The site on this target, a putative bacterial anti-sigma factor antagonist, posed a problem of mixed chemistry. Its helices and loops presented aromatic and aliphatic side chains among polar and charged ones, so a binder had to cover greasy surface without leaving polar groups buried and unpaired. All structures and outcomes here came from computation, not from experiment.

Target sequence: MELMIERDGARVNIKPEEEIHFDNYKEVEAAIVKEIEAGATEVSLDLSNVTTLYSMTLGMFNKIAAAISEKGGRFVLTNINSDIRKVMKATRLDKIITVR

Starting nanobody sequence: QVQLQESGGGLVQAGGSLRLTCALSERNFTIGEIGWFRQPPGKEREFVASLIVKSNKTHYTDSVKGRFTISRDNAENTLYLQMNSLKTEDTAVYYCAADAYPPSEKYGPSAYWGQGTQVTVSS

Computed backbone of the complex, before any changes:
Amino acid sequence: MELMIERDGARVNIKPEEEIHFDNYKEVEAAIVKEIEAGATEVSLDLSNVTTLYSMTLGMFNKIAAAISEKGGRFVLTNINSDIRKVMKATRLDKIITVR
Amino acid sequence: QVQLQESGGGLVQAGGSLRLTCALSERNFTIGEIGWFRQPPGKEREFVASLIVKSNKTHYTDSVKGRFTISRDNAENTLYLQMNSLKTEDTAVYYCAADAYPPSEKYGPSAYWGQGTQVTVSS
């Protein structure tokens, strides 16, 4: 899977270029974890190319939010569609993950 | 409760074939993505194949392309993995996994997993 990564100091923006599925969600996780371990204090995931989030991906997001919060940072989702916004509310992940 | 049960594993010679089956018990569960992972001896669980139910789009790890075929029977809520031209490196415990779509508090933000079925390919 191709990921666009832009770094601005301790802030990192990551943009998947395709939908997130069973075959690639670990690549997304690894990219985010790598930035957290390198000292990023904010990691934004740009979901403009993602129309649907499945349960396994949401479980991964929950783990990432906990990991960066433990280091005093935050995990942010950007450019989500209305269906993803509904999913974030229905699972209560909107209470622990910042949506912009 | 959502339960996944794999079957069809066993011992087979290299070059042989097996068909794995994954049965889902819960009828009020709408499946988003369903698929197969495997855990080779001494290694981490790895992706094998999946199917997006709404679109029927399939994905395969490179090492199984052309040899394995994932399919689903909607009427029986059953997932299959046809494994042909088996190699000794295909030896692993095979796990079925499924997630809900749309995700909800009841069906959660994580996938459901089976208990696994052993596949052993001898030379």

Numbering ran sequentially along each chain, not by an antibody scheme. At the start, binder E33, F37, F47, S50 and D99 surrounded target F22, while CDR3 lay across target Y54, S55, M56 and L58. Each step made substitutions in the parent sequence, the best design up to that point.

## Step 1: Positions 34, 99, 100 and 102

The substitutions were I to L at position 34 in CDR1 and, in CDR3, D to Q at 99, A to G at 100 and P to L at 102. Predicted binding was improved, and this became the parent sequence.

Binder Q99 kept aspartate's hydrogen bond to the target M56 backbone and now leaned on M56 too, but gave up target S55. Binder G100 took up hydrogen bonding to S55. Binder L102 newly brushed the target's helices, while L34 grazed target F22 as isoleucine had. Binder P103 traded target Y54 and V87 for T91. A neutral amide may have suited these nonpolar surroundings better than a carboxylate, but no substitution could be credited alone.

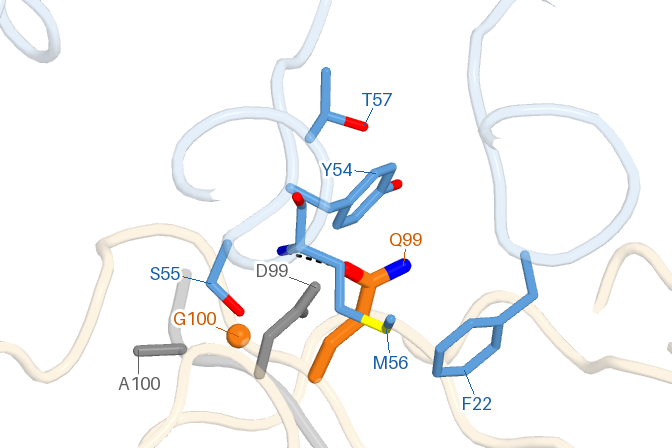
D to Q at 99 and A to G at 100 near target F22, Y54, S55 and M56, with old side chains gray, new ones orange and target residues blue. Here and below, any dashes link polar atoms that lie close in one sampled model; the text goes by what most predictions agree on, which may be fewer bonds.

## Step 2: Position 111

A to L at position 111, in CDR3, greatly reduced predicted binding. Alanine had rested against target M56, and with leucine the complex could not be modelled reliably. Leucine's chemistry suits methionine, so its longer reach was the likelier problem.

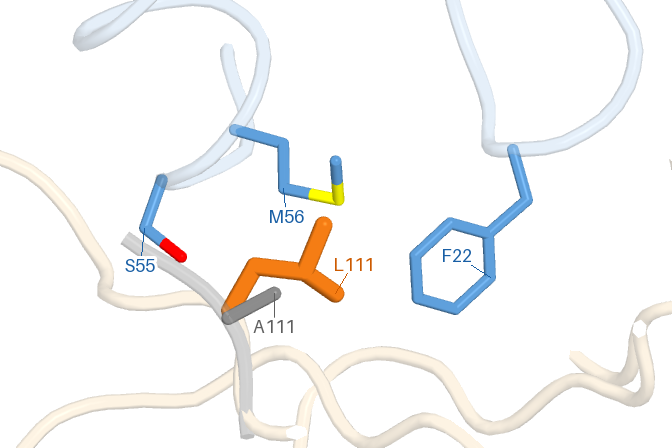
A to L at 111, overlaid on the parent pose, beside target F22, S55 and M56.

## Step 3: Positions 33 and 99

With E to I at position 33 and Q to L at 99, predicted binding fell sharply, and no dependable binding mode emerged. Binder E33 had hydrogen bonded to the backbone of target F22, and Q99 to that of M56. Hydrocarbon side chains cannot make such bonds, which suggested that one or both polar anchors mattered.

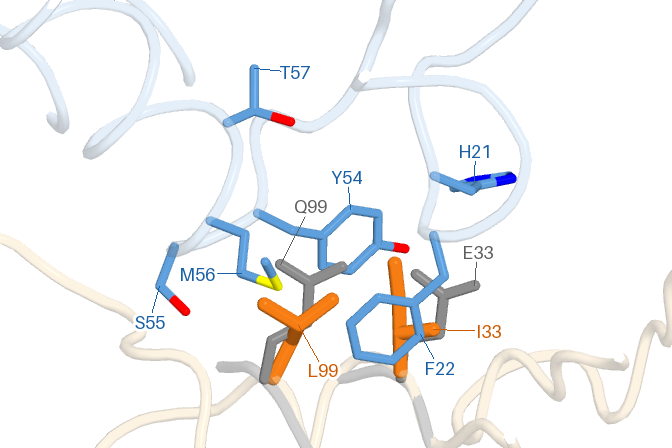
E to I at 33 and Q to L at 99, overlaid on the parent pose, near target H21, F22, Y54 and M56.

## Step 4: Positions 35, 102, 103 and 110

This step combined G to S at position 35, L to F at 102, P to K at 103 and S to Y at 110. Predicted binding was much reduced, and the binder's placement became uncertain. Binder P103 had lain against target L58 and T91, and S110 against S55 and M56. Added bulk or the loss of proline's rigidity could have disturbed CDR3.

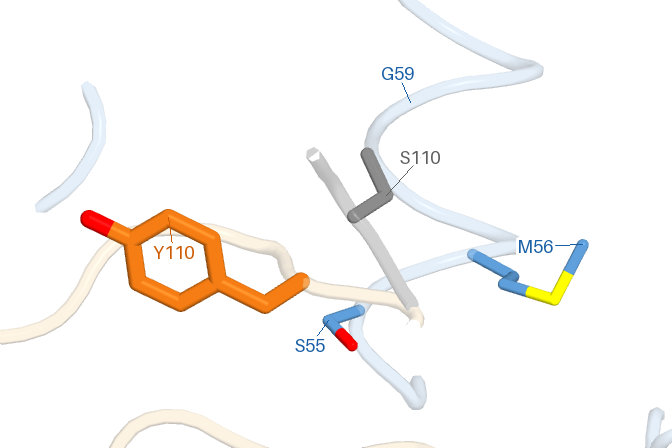
S to Y at 110, overlaid on the parent pose, near target S55, M56 and G59.

## Step 5: Position 108

G to N at position 108, in CDR3, improved predicted binding and was carried forward.

Glycine had made no consistent contact in the parent, and asparagine only grazed target T91. However, the binder settled differently on the target. Its Y107 now lay against target D83 and K86 and hydrogen bonded to D83, while G100 lost its bonds to target S55 and binder H59 left target H21. The benefit therefore seemed indirect: replacing a flexible glycine may have favored a loop shape that brought the neighboring tyrosine into play.

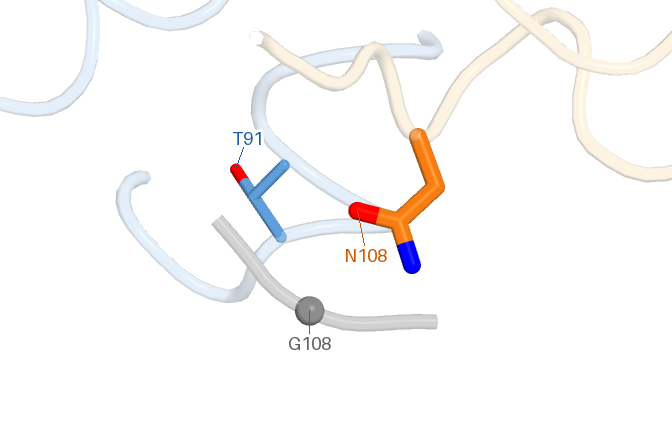
G to N at 108 near target T91, with the old binder overlaid on the new pose.

## Step 6: Positions 100 and 107

Predicted binding was strongly reduced by G to N at position 100 together with Y to L at 107. Binder N100 restored a backbone hydrogen bond with target S55. However, L107 reached only target T91, giving up tyrosine's contacts with D83, K86 and V87, and binder P109 left target L58. Leucine lacks both the broad ring and the hydroxyl, which plausibly cost more than the new bond returned.

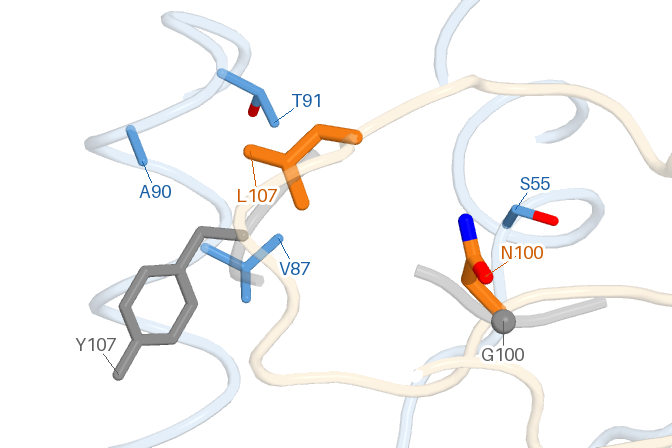
Y to L at 107 and G to N at 100 near target S55, V87, A90 and T91, with the old binder overlaid on the new pose.

## Step 7: Positions 32, 56, 100 and 110

The variant carried G to Y at position 32, N to G at 56, G to A at 100 and S to V at 110. Its predicted binding was far lower. Binder Y32 gained contact with target Y54, while A100 lost glycine's light touch on it. Binder position 56, in CDR2, stayed clear of the target, and V110 skimmed target S55 as serine had. These small differences did not explain the loss.

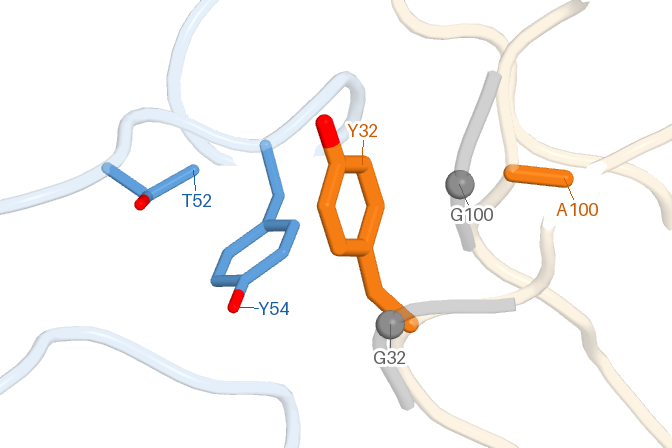
G to Y at 32 and G to A at 100 near target T52 and Y54.

## Step 8: Positions 110 and 111

S to V at position 110 and A to V at 111 improved predicted binding, giving a new parent sequence.

Binder A111 had by then been making a backbone hydrogen bond to target S55. Valine instead nestled against target F22, S55 and M56, while V110 still only skimmed S55. Binder Q99 lost its packing against target M56 but kept the backbone bond, and Y107 lost its hydrogen bond to target D83. A compact branched side chain at 111 probably filled nonpolar space that alanine left open, although the two valines were not tested separately on this parent.

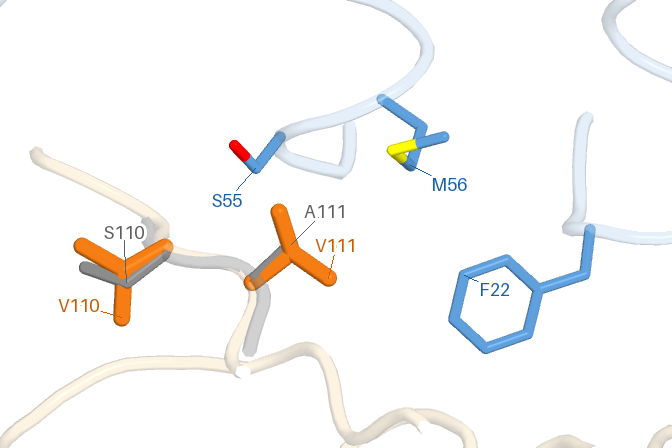
A to V at 111 and S to V at 110 beside target F22, S55 and M56.

## Step 9: Positions 33, 35, 110 and 111

E to K at position 33, G to K at 35, V to R at 110 and V to I at 111 together caused a large reduction in predicted binding. No credible complex was obtained. Binder E33 sat near the like charge of target D23, so lysine might have seemed attractive. But it could not replace glutamate as a hydrogen bond acceptor, and the set brought long cations close to the nonpolar target F22 and M56.

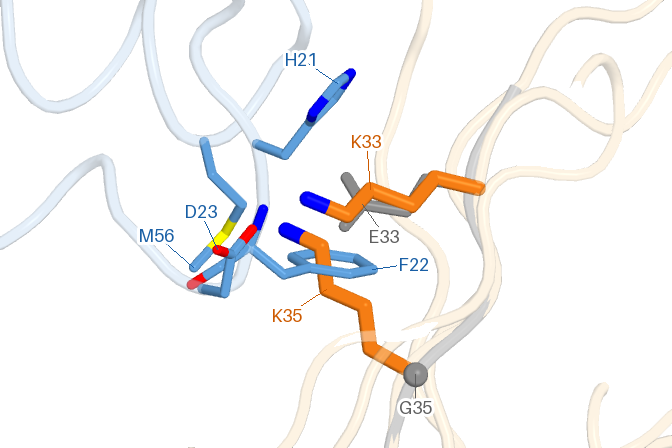
E to K at 33 and G to K at 35, overlaid on the parent pose, near target H21, F22, D23 and M56.

## Step 10: Positions 99 and 109 to 111

The substitutions were Q to D at position 99, P to L at 109, V to S at 110 and V to L at 111. Predicted binding dropped steeply. Binder D99 added hydrogen bonds to target S55, but L109 lost proline's hold on target Y54, L58 and V87. Binder L111 kept target F22 and M56 but not S55, and A97 left F22. The extra polar bonds apparently could not offset poorer nonpolar fit.

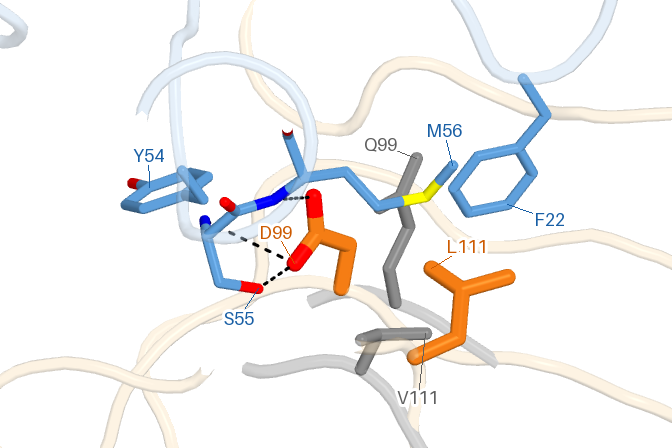
Q to D at 99 and V to L at 111 near target F22, Y54, S55 and M56.

## Step 11: Positions 35 and 111

Pairing G to N at position 35 with V to I at 111 greatly reduced predicted binding and left the complex unresolved. Both original residues had bordered target F22, and both replacements were larger. Crowding around that ring was a reasonable guess, though either substitution could have been responsible.

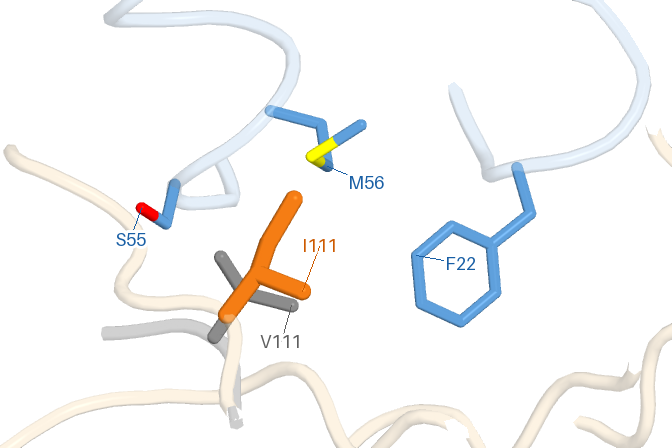
V to I at 111, overlaid on the parent pose, beside target F22, S55 and M56.

## Step 12: Positions 50, 52, 107 and 108

Here S to G at position 50 and I to G at 52 accompanied Y to M at 107 and N to L at 108. Predicted binding was heavily reduced. The CDR2 glycines no longer reached target F22 and H21. Binder M107 only brushed target D83 and V87, and L108 drifted off the target. Binder Y101 gained contacts along target T52 to Y54, evidently too little to make up for losses on both flanks.

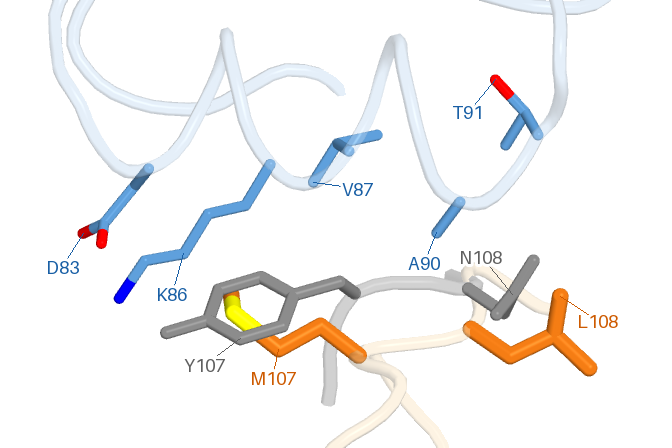
Y to M at 107 and N to L at 108 near target D83, K86, V87 and T91.

## Step 13: Positions 32 and 34

G to W at position 32 and L to Y at 34, both in CDR1, lowered predicted binding substantially. Tryptophan added contact with target T52 and Y54, and tyrosine grazed target F22 as leucine had. The contacts offered no explanation, though the large rings may have strained the binder's own loop or core.

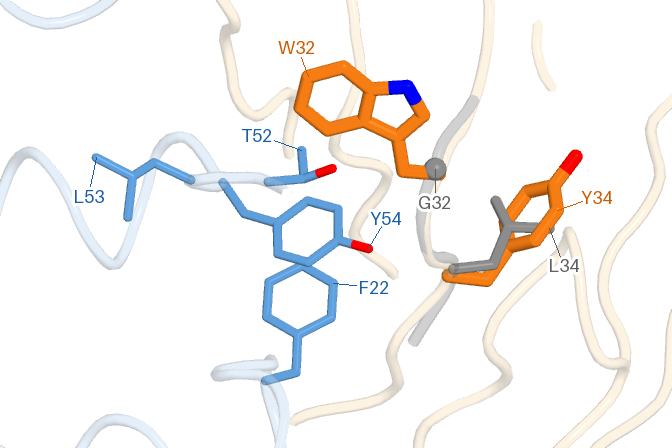
G to W at 32 and L to Y at 34 near target F22, T52 and Y54.

## Step 14: Positions 32, 50, 59 and 111

After G to N at position 32, S to H at 50, H to Q at 59 and V to A at 111, predicted binding was severely reduced, with no trustworthy pose. Histidine at 50 may have crowded target F22, while alanine offered less surface to F22 and M56 than valine. Binder H59, which had lain against target D23, was also gone.

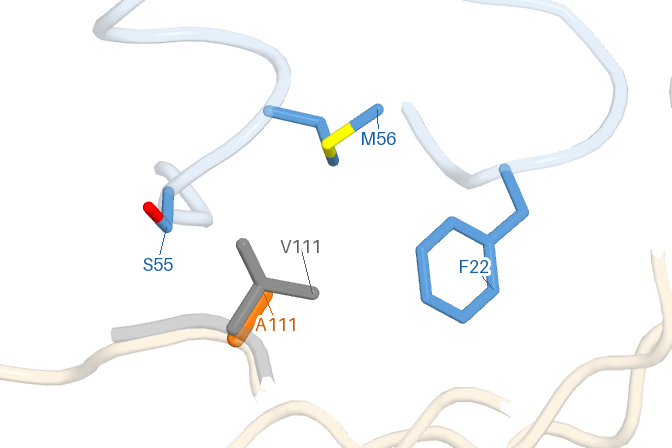
V to A at 111, overlaid on the parent pose, beside target F22, S55 and M56.

## Step 15: Positions 32, 50, 107 and 111

G to K at position 32, S to F at 50, Y to V at 107 and V to Y at 111 left predicted binding far below the parent's. The binder could not be placed with any certainty. Aromatic rings had replaced small neighbors of target F22, probably overfilling that space, while the tyrosine covering target D83, K86 and V87 was removed.

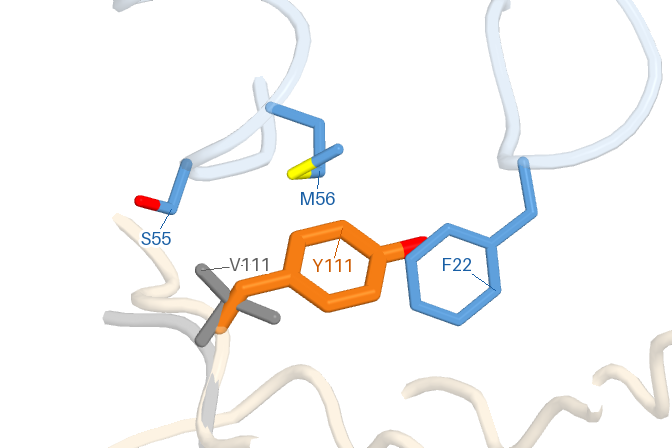
V to Y at 111, overlaid on the parent pose, beside target F22, S55 and M56.

## Step 16: Position 109

On its own, P to L at position 109 greatly reduced predicted binding, and no reliable arrangement remained. Proline had fitted against target Y54, L58 and V87. Since leucine is also nonpolar, the result pointed to proline's compact ring or its restraint of the CDR3 backbone, consistent with step 10.

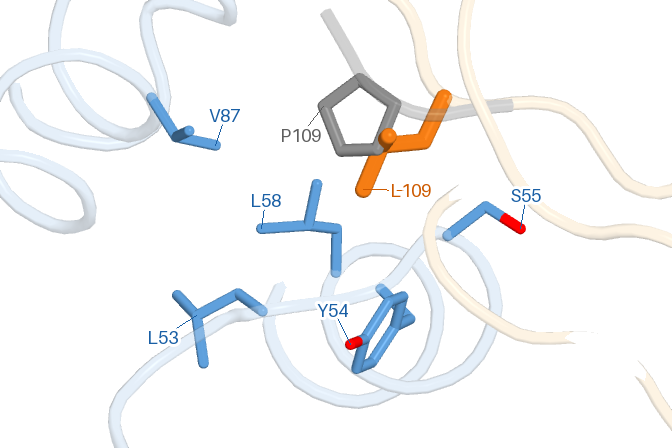
P to L at 109 near target Y54, S55, L58 and V87.

## Step 17: Position 32

G to S at position 32 left predicted binding essentially unchanged, and the parent sequence was kept. Serine touched target Y54 more fully than glycine, while binder P109 lost contact with that ring. A small side chain was tolerated here, perhaps because one contact merely replaced another.

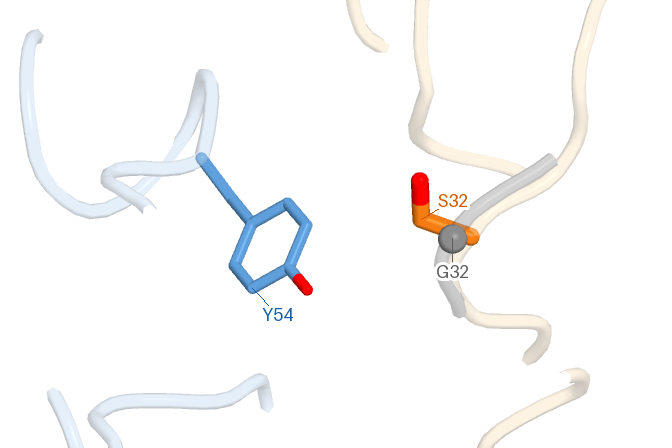
G to S at 32 beside target Y54.

## Step 18: Position 111

Predicted binding was greatly reduced by V to D at position 111. Aspartate retained target M56 but lost F22 and S55. The binder moved, taking its Y107 off target D83 and its P109 off target Y54, although G100 regained a backbone bond with target S55. Aspartate is close to valine in size, so the likely penalty was a charge in a nonpolar recess.

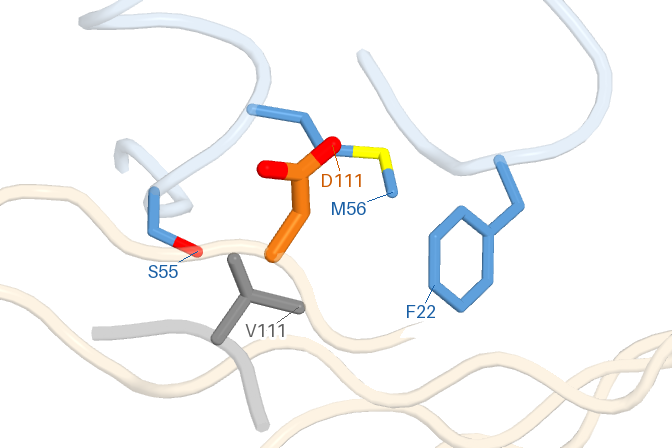
V to D at 111 beside target F22, S55 and M56.

## Step 19: Positions 50, 97, 107 and 109

S to R at position 50, A to W at 97, Y to Q at 107 and P to I at 109 sharply reduced predicted binding. Modelling gave no convincing complex. Binder S50 and A97 had both touched target F22, likely leaving little room for arginine or tryptophan. The tyrosine and proline that covered target V87 were lost as well.

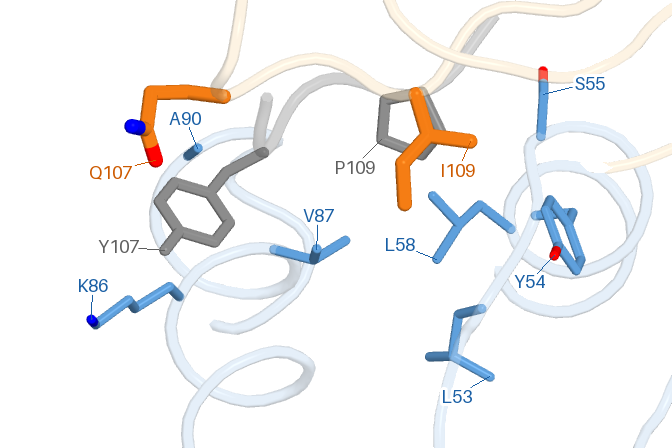
P to I at 109 and Y to Q at 107, overlaid on the parent pose, near target Y54, L58, K86 and V87.

## What the predictions favored

The best design came from step 8 and carried the substitutions of steps 1, 5 and 8. Its predicted binding was greatly improved over the start, and its interface was modelled with confidence.

Final sequence: QVQLQESGGGLVQAGGSLRLTCALSERNFTIGELGWFRQPPGKEREFVASLIVKSNKTHYTDSVKGRFTISRDNAENTLYLQMNSLKTEDTAVYYCAAQGYLPSEKYNPVVYWGQGTQVTVSS

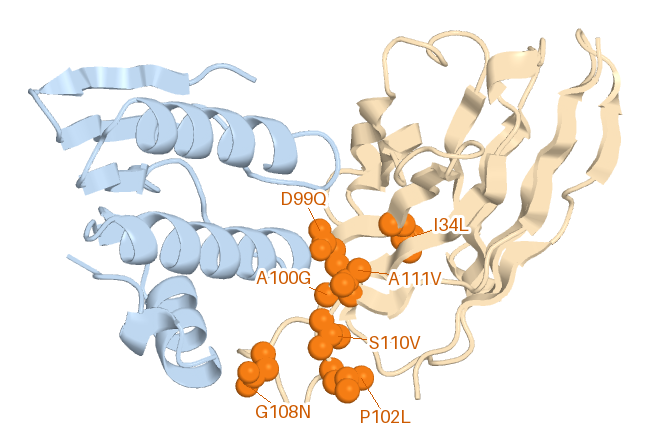
The final complex, with the target pale blue, the binder pale orange and side chains that differ from the start as orange spheres.

The predictions favored a close nonpolar enclosure for target F22 and M56. Binder framework aromatics F37, F47 and W113, never varied, provided the walls, alongside small residues at 50 and 97 and valine at 111. Binder E33 and Q99 supplied hydrogen bonds to the target backbone, while I52 and H59 covered target H21 and D23. Toward the helices, the models preferred proline at 109 against target Y54, L58 and V87, and tyrosine at 107 across target D83, K86 and V87, apparently helped by asparagine at 108.

The clearest things to avoid were leucine or aspartate at 111 and leucine at 109, each tested alone. Combined substitutions also argued, less directly, against bulk around target F22, large rings in CDR1, and removing Y107 or the polar anchors at 33 and 99.